Reading side-chain substitutions in a minibinder against a cyanobacterial HNH endonuclease

The target is an HNH endonuclease from Cyanobacteriota, or possibly one domain of it.

Target sequence: MTDETRQEIAKILEKELSLRKVIPARRKGQGFQSFSEFKRTIGSAGTGYAWHHIVGQTTSNLQKFGAPAIHHTGNIVKLEHGKNTIHQEITNFYNSIQPDLTGSDRMTVRQWVGTQSFEEQQDFGIRVIKVIGGTV

The site is mostly helical, combining the target's N-terminal helix with helices near its C-terminus, and it mixes hydrophobic and charged side chains. The binder is a helical minibinder of 79 residues.

Starting binder: QSLAAALLAALSGSSSKKKGDYTMDQRIIIAYAESQEKPLRRLAKKIMKHPSIRKFGPDDEDEVFKYLMELVVKRAMSQ

Computed backbone of the complex, before any changes:
Amino acid sequence: MTDETRQEIAKILEKELSLRKVIPARRKGQGFQSFSEFKRTIGSAGTGYAWHHIVGQTTSNLQKFGAPAIHHTGNIVKLEHGKNTIHQEITNFYNSIQPDLTGSDRMTVRQWVGTQSFEEQQDFGIRVIKVIGGTV
Amino acid sequence: QSLAAALLAALSGSSSKKKGDYTMDQRIIIAYAESQEKPLRRLAKKIMKHPSIRKFGPDDEDEVFKYLMELVVKRAMSQ
Repeated sequence: MTDETRQEIAKILEKELSLRKVIPARRKGQGFQSFSEFKRTIGSAGTGYAWHHIVGQTTSNLQKFGAPAIHHTGNIVKLEHGKNTIHQEITNFYNSIQPDLTGSDRMTVRQWVGTQSFEEQQDFGIRVIKVIGGTV
Repeated sequence: QSLAAALLAALSGSSSKKKGDYTMDQRIIIAYAESQEKPLRRLAKKIMKHPSIRKFGPDDEDEVFKYLMELVVKRAMSQ
């Protein structure tokens, strides 16, 4: 395959992967008792964006780590939201079963990562965002 | 080993790797890239019909697919 063809294929792929920006919620860390309180104070993510929790806001995580650790500006980033966006790609990945990654052919990635410590879930979540196409 | 794992090994300067020799980052990259197989095969089909590609032209959809997978792995490694 020629270099000209490779360059054109790369351009087509980049258009398919556009708008994979990650925006931190705030410079200084602040925790909230609920996601609603976070949104009232920090604001909405805005049209075309969603707030994404790095360590997910599952019932188990809220029970284990507490709402202020989960609903924390250091644990929440703004991602492009909608069809074919980084937010959708991350959601799809977390909902998939990945035996070679998790060691389980029954657990989703979300279920598997949820068995780990806060710091391990955070490190994993940051790595996933970077891999799929965002800077954290 | 999968195509994604083979591409990662080649791009990282390693020839063969056993499954247990991958770092957590590498395992995430491989798992993500494997999950992209169907979307990338669909894109390869679309690319084969693209006028600018037919003009410069590979006729081999599988070669286009493998190159798309290489680009995905390479981008993930650069993060």

All structures and binding outcomes here come from computer prediction, not from experiment. Each design makes substitutions in the template, meaning the best binder so far, and is compared with it.

1. Glu63Phe + Arg75Glu underperforms the starting binder by a wide margin in silico. In the template's fourth helix, Glu63 hydrogen-bonds to the backbone of target Met1, and Arg75 lies against target Leu17. Phenylalanine cannot make that bond, while glutamate might be expected to relieve repulsion from nearby target Arg20. The model cannot place this binder reliably, so the two effects cannot be separated.

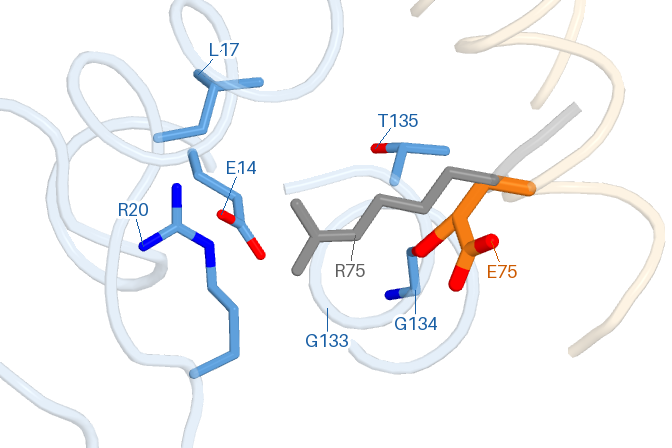
Arg75Glu near target Leu17 and Arg20, with the old side chain in gray, the new one in orange and target residues in blue. These views use one predicted model apiece and draw its polar contacts as dashes; some don't hold up in repeat predictions, and the text doesn't count them.

2. With Ile28His, predicted affinity is far lower. Ile28, in the binder's second helix, sits among target Phe124, Arg127, Val128 and Val131, and the variant has no dependable docking position. A polar imidazole ring probably suits this largely greasy patch much less well than a branched hydrocarbon.

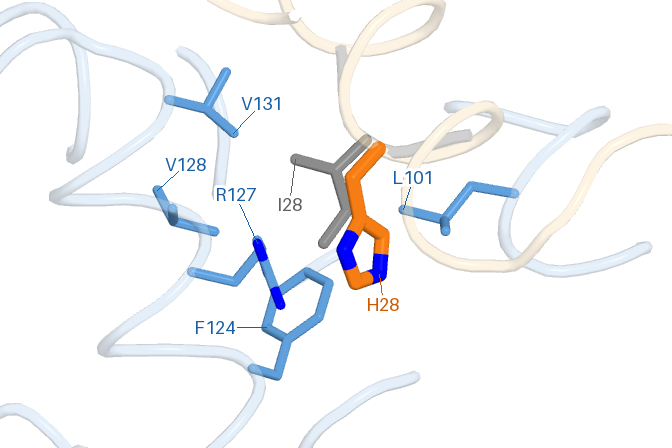
Ile28His with target Leu101, Phe124, Arg127, Val128 and Val131.

3. Met24Leu + Tyr32Gln ranks worse. On the second helix, Met24 reaches target Phe124, whereas the shorter leucine only grazes target Leu101. Gln32 keeps the tyrosine's neighbors, target Phe93, Val131 and Ile132, but puts a polar amide among them. Binder Ile28 also loses touch with target Arg127. Either substitution could be responsible.

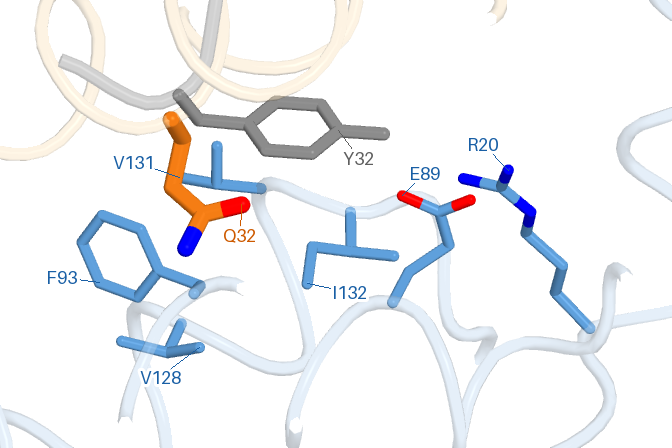
Tyr32Gln with target Phe93, Val131, Ile132 and neighboring residues.

4. Tyr67Arg + Glu70Pro + Ala76Thr is much less likely to bind, by the model, which finds no convincing complex. All three lie in the fourth helix. Tyr67 normally covers target Met1, Arg6 and Ile9, so an arginine there could repel Arg6. Proline may disrupt the helix at position 70, which only brushes the target, and threonine adds bulk where Ala76 meets target Val131.

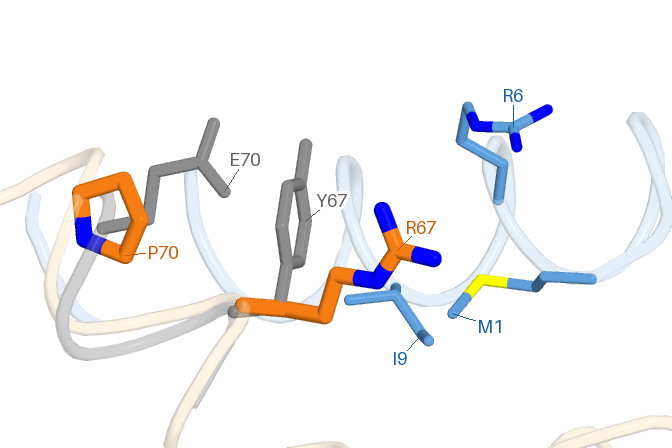
Tyr67Arg and Glu70Pro beside target Met1, Arg6 and Ile9.

5. Lys19Pro + Tyr32Val + Pro58Val outperforms the template in silico and replaces it. Val32 reaches target Phe93, Val131 and Ile132 with a smaller, wholly nonpolar side chain. Around it, binder Ser35 and Gln36 settle against target Phe93 and Glu89, and Met24 meets target Trp112, although Ile28 loses some contact. In the loops, Pro19 gives up a salt bridge to target Asp100, and Val58 makes lighter contact with target Thr5 than proline does. A better seating of the second helix is plausible, but the credit belongs to the set.

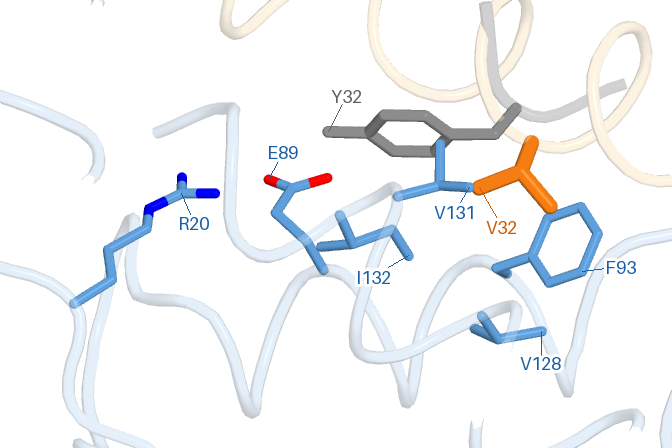
Tyr32Val among target Phe93, Val128, Val131 and Ile132.

6. Ala31Leu + Gln36Phe + Leu71Ile scores far below the new template, with no trustworthy binding mode. Ala31 lies against target Phe93 and Leu101, where leucine may not fit. Phenylalanine removes the hydrogen bond from Gln36 to target Glu89, and isoleucine changes the shape facing target Ala10 and Leu13. Any of these could contribute.

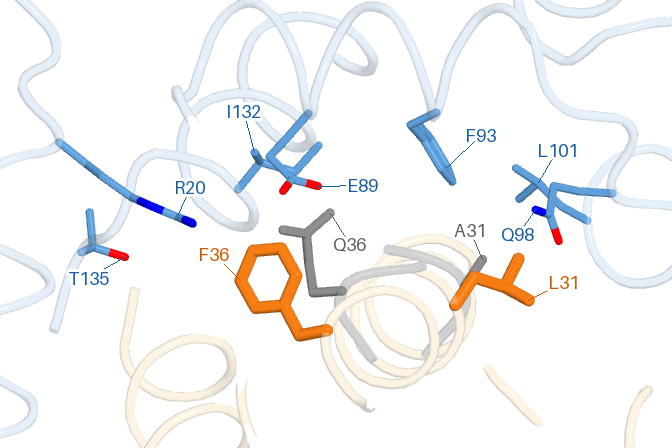
Gln36Phe and Ala31Leu near target Glu89, Phe93, Leu101 and Ile132.

7. For Asp25Asn + Val32Phe + Gln79Met, predicted affinity is lower. Neutral Asn25 cannot keep the aspartate's salt bridge to target Arg127. Phe32 touches target Val131 and Ile132 but no longer Phe93, and binder Ser35 and Gln36 lose their packing too. At the binder's C-terminus, Met79 retains target Lys130 and adds Gly133, evidently without making up the difference.

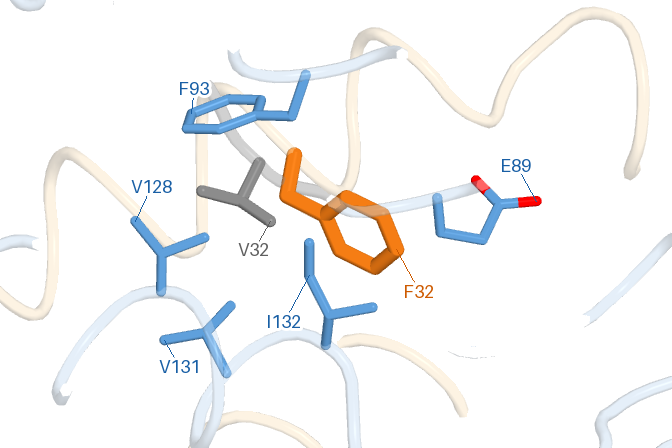
Val32Phe with target Glu89, Phe93, Val128, Val131 and Ile132.

8. Val32Phe + Tyr67Phe also ranks worse. Phe67 keeps the ring contacts with target Met1, Arg6 and Ile9 but loses the hydroxyl's hydrogen bond to the Arg6 backbone. Phe32 again misses target Phe93, and Ser35 and Gln36 again lose packing. The repeated pattern suggests that a large ring at 32 props this stretch of helix away from the target, though neither design isolates it.

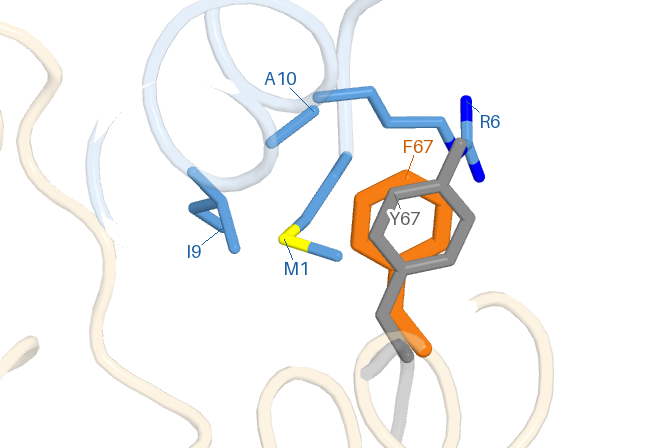
Tyr67Phe beside target Met1, Arg6, Ile9 and Ala10.

9. Ile28Pro + Gln36Asn underperforms heavily in silico, and its placement is uncertain. In the template, Ile28 contacts target Leu101, Phe124 and Arg127, while Gln36 bonds to target Glu89. Asparagine shortens the reach of the amide. Proline removes both a sizeable hydrophobic side chain and a backbone hydrogen-bond donor within the helix, making it the likelier culprit.

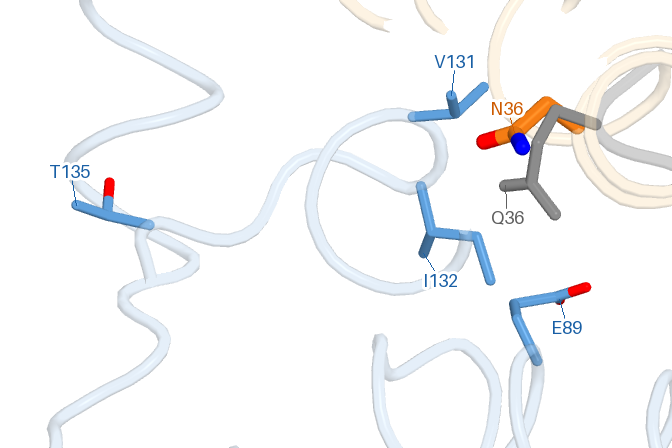
Gln36Asn near target Glu89, Val131, Ile132 and Thr135.

10. Gln36Asn + Ser52Lys + Phe56Met scores about level with the template, which stays in place. Asn36 still touches target Glu89 but hydrogen-bonds to target Asn92 instead. In the third helix, Lys52 trades serine's hydrogen bond to target Glu8 for a salt bridge, and Met56 covers target Glu4, Thr5 and Glu8 as phenylalanine does. Asparagine is tolerated in this company, which points further to Pro28 in the previous design.

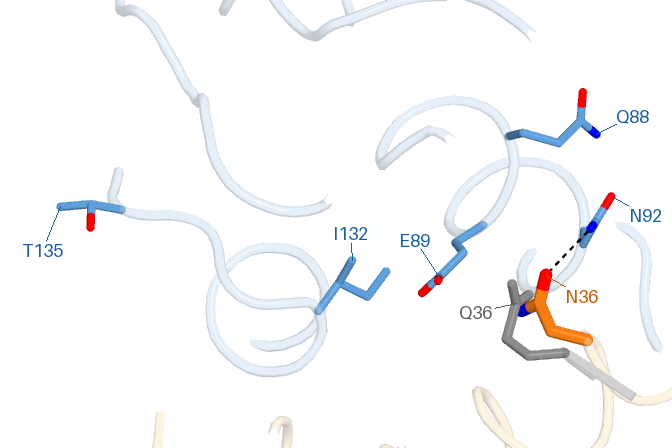
Gln36Asn with target Gln88, Glu89, Asn92 and Ile132.

11. Lys38Ala + Glu70Lys is more likely to bind, by the model, and becomes the template. Position 38 makes no lasting contact with the target before or after, and Lys70 gives up the glutamate's faint contact with target Arg6. Binder Tyr67 even loses its bond to the Arg6 backbone. The contacts do not explain this gain; an effect on the binder's own helices or charge distribution is possible.

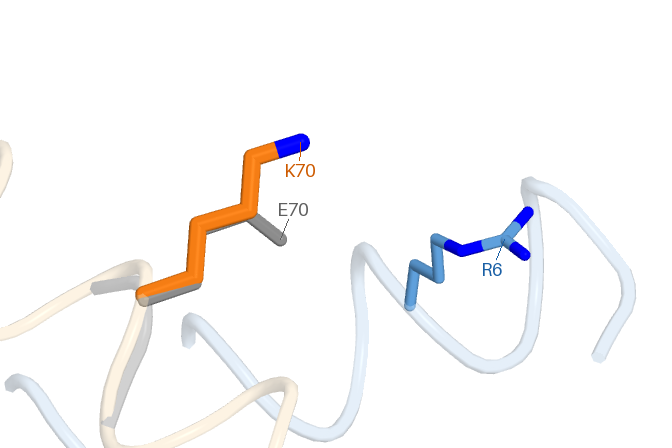
Glu70Lys beside target Arg6.

12. Arg75Tyr + Gln79Asn ranks far worse. Tyr75 leaves the arginine's spot on target Leu17 for target Gly134. The shorter Asn79 loses glutamine's hydrogen bond to target Arg127 and scarcely reaches Lys130. Binder Leu43 and Leu68 also lose contact with target Glu16 and Ile9, respectively, so changes at the binder's C-terminal end appear to loosen the wider interface.

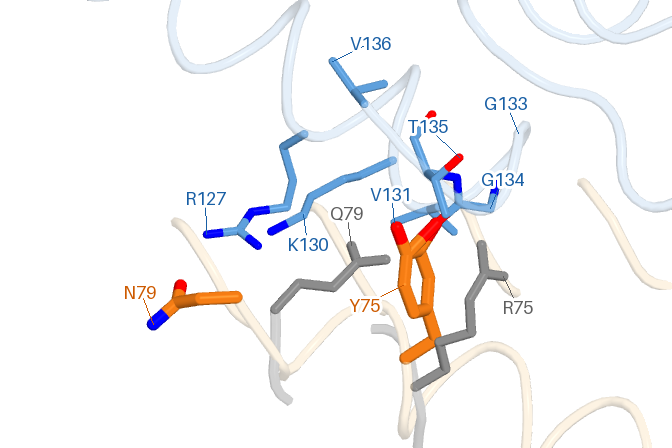
Arg75Tyr and Gln79Asn near target Arg127, Lys130 and Gly134.

13. Predicted affinity is much lower for Arg42Lys + Leu68Arg + Gln79Met. Arg42, in the second helix, hydrogen-bonds to target Asn84 and forms a salt bridge with target Glu89; lysine keeps neither. Arg68 brings a charge to the hydrophobic spot where leucine covers target Ile9 and Leu13, and retains only Leu13. Met79 touches target Arg127 without the hydrogen bond. Polar and nonpolar contacts suffer together, so the blame cannot be divided.

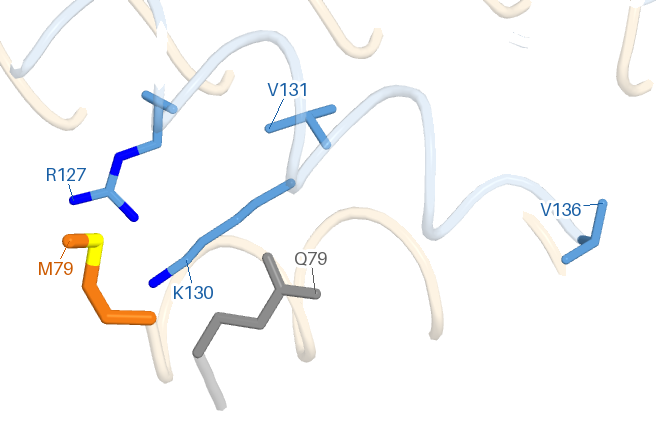
Gln79Met with target Arg127, Lys130, Val131 and Val136.

14. Pro39Phe scores far above the template and takes over. Proline at this point in the second helix touches target Glu89, whereas the phenylalanine ring lies against target Leu17 and Arg20. The gain belongs to this one substitution. It probably comes from covering the leucine and the long arginine side chain, and restoring a backbone NH may also help the helix.

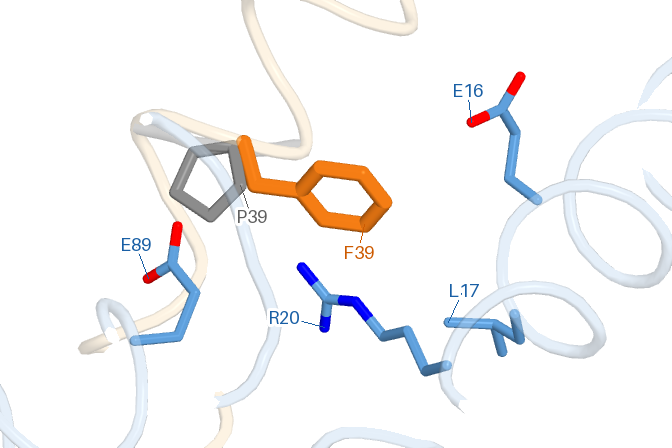
Pro39Phe with target Glu16, Leu17, Arg20 and Glu89.

15. Val32Leu underperforms in silico. Leucine keeps all of valine's partners, target Phe93, Val128, Val131 and Ile132, and adds Arg127. However, binder Ile29 loses contact with Arg127, and Gln79 loses its hydrogen bonds to Arg127 and the target's Lys130 backbone. The extra bulk seems to disturb neighboring interactions, so touching more of the target is no guarantee of improvement.

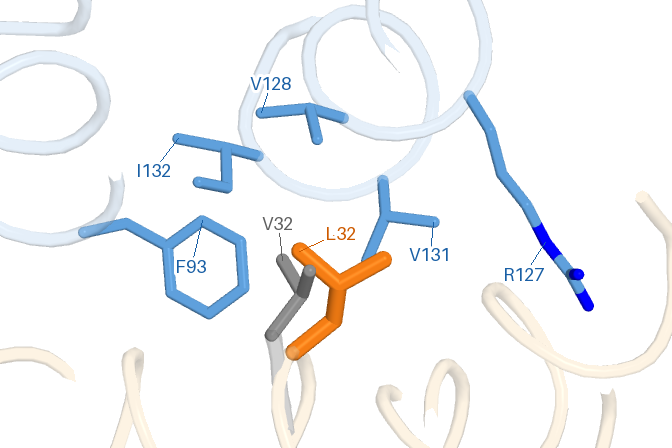
Val32Leu among target Phe93, Arg127, Val128, Val131 and Ile132.

16. Ile29Phe + Phe39Val + Leu71Gln is far less likely to bind, by the model, and yields no reliable arrangement. Valine removes the ring covering target Leu17 and Arg20, glutamine puts a polar group where Leu71 meets target Ala10 and Leu13, and phenylalanine may crowd target Arg127 where Ile29 sits. Each is a plausible liability.

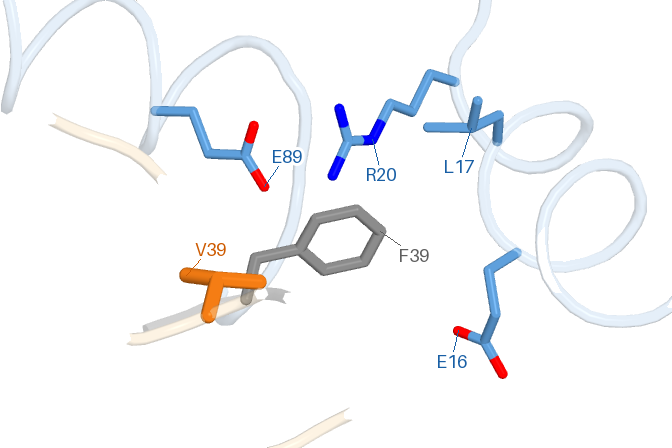
Phe39Val near target Glu16, Leu17, Arg20 and Glu89.

17. Phe39Gly ranks far worse. Without a side chain, position 39 lets go of target Leu17 and Arg20. Binder Gln36 also loses a hydrogen bond to Arg20, and Leu43 loses contact with target Leu13. The ring therefore seems to support its neighbors as well as make its own contacts, although glycine's flexibility may also weaken the helix.

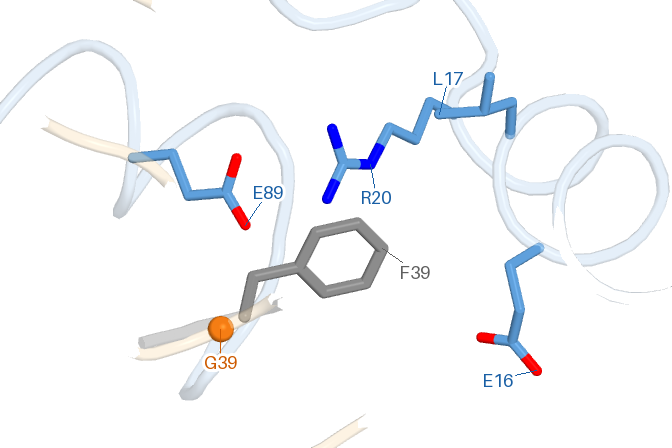
Phe39Gly with target Glu16, Leu17, Arg20 and Glu89.

The best binder overall is design 14, carrying Lys19Pro + Tyr32Val + Lys38Ala + Pro39Phe + Pro58Val + Glu70Lys. It ranks far better than the start, and its interface is predicted with confidence.

Final binder: QSLAAALLAALSGSSSKKPGDYTMDQRIIIAVAESQEAFLRRLAKKIMKHPSIRKFGVDDEDEVFKYLMKLVVKRAMSQ

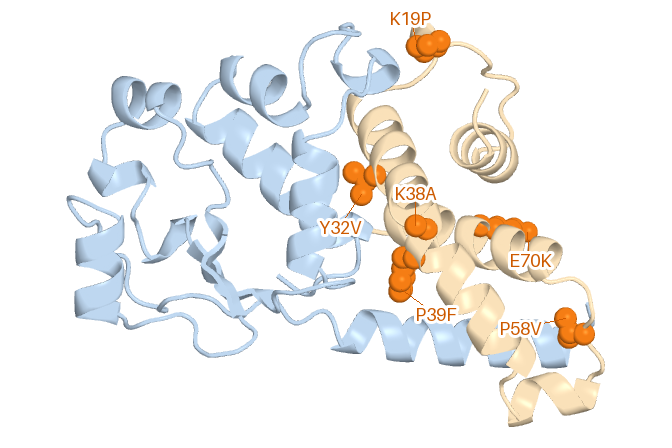
The final complex, with the target in pale blue, the binder in pale orange and side chains that differ from the start as orange spheres.

The predictions favor a binder with well-sized hydrophobic side chains along its second helix. The clearest preferences, supported by single substitutions, are phenylalanine at 39 over target Leu17 and Arg20, isoleucine at 28 against target Phe124 and Arg127, and compact valine at 32 among target Phe93, Val128, Val131 and Ile132. The modelled complex also covers target Ile9, Ile12 and Leu13 with binder Leu43, Ile47, Ile53, Val64, Tyr67, Leu68 and Leu71, none of which is tested alone.

Around these patches, the favored designs keep polar partners: binder Asp25 and Gln79 for target Arg127, Arg42 for target Asn84 and Glu89, an amide at 36, and Arg75 reaching the target backbone at Lys130 and Gly133. That evidence comes from combined substitutions and is less certain. The predictions argue against polar or charged groups in the hydrophobic patches, extra bulk at 32, a small residue at 39, and new prolines within the contacting helices.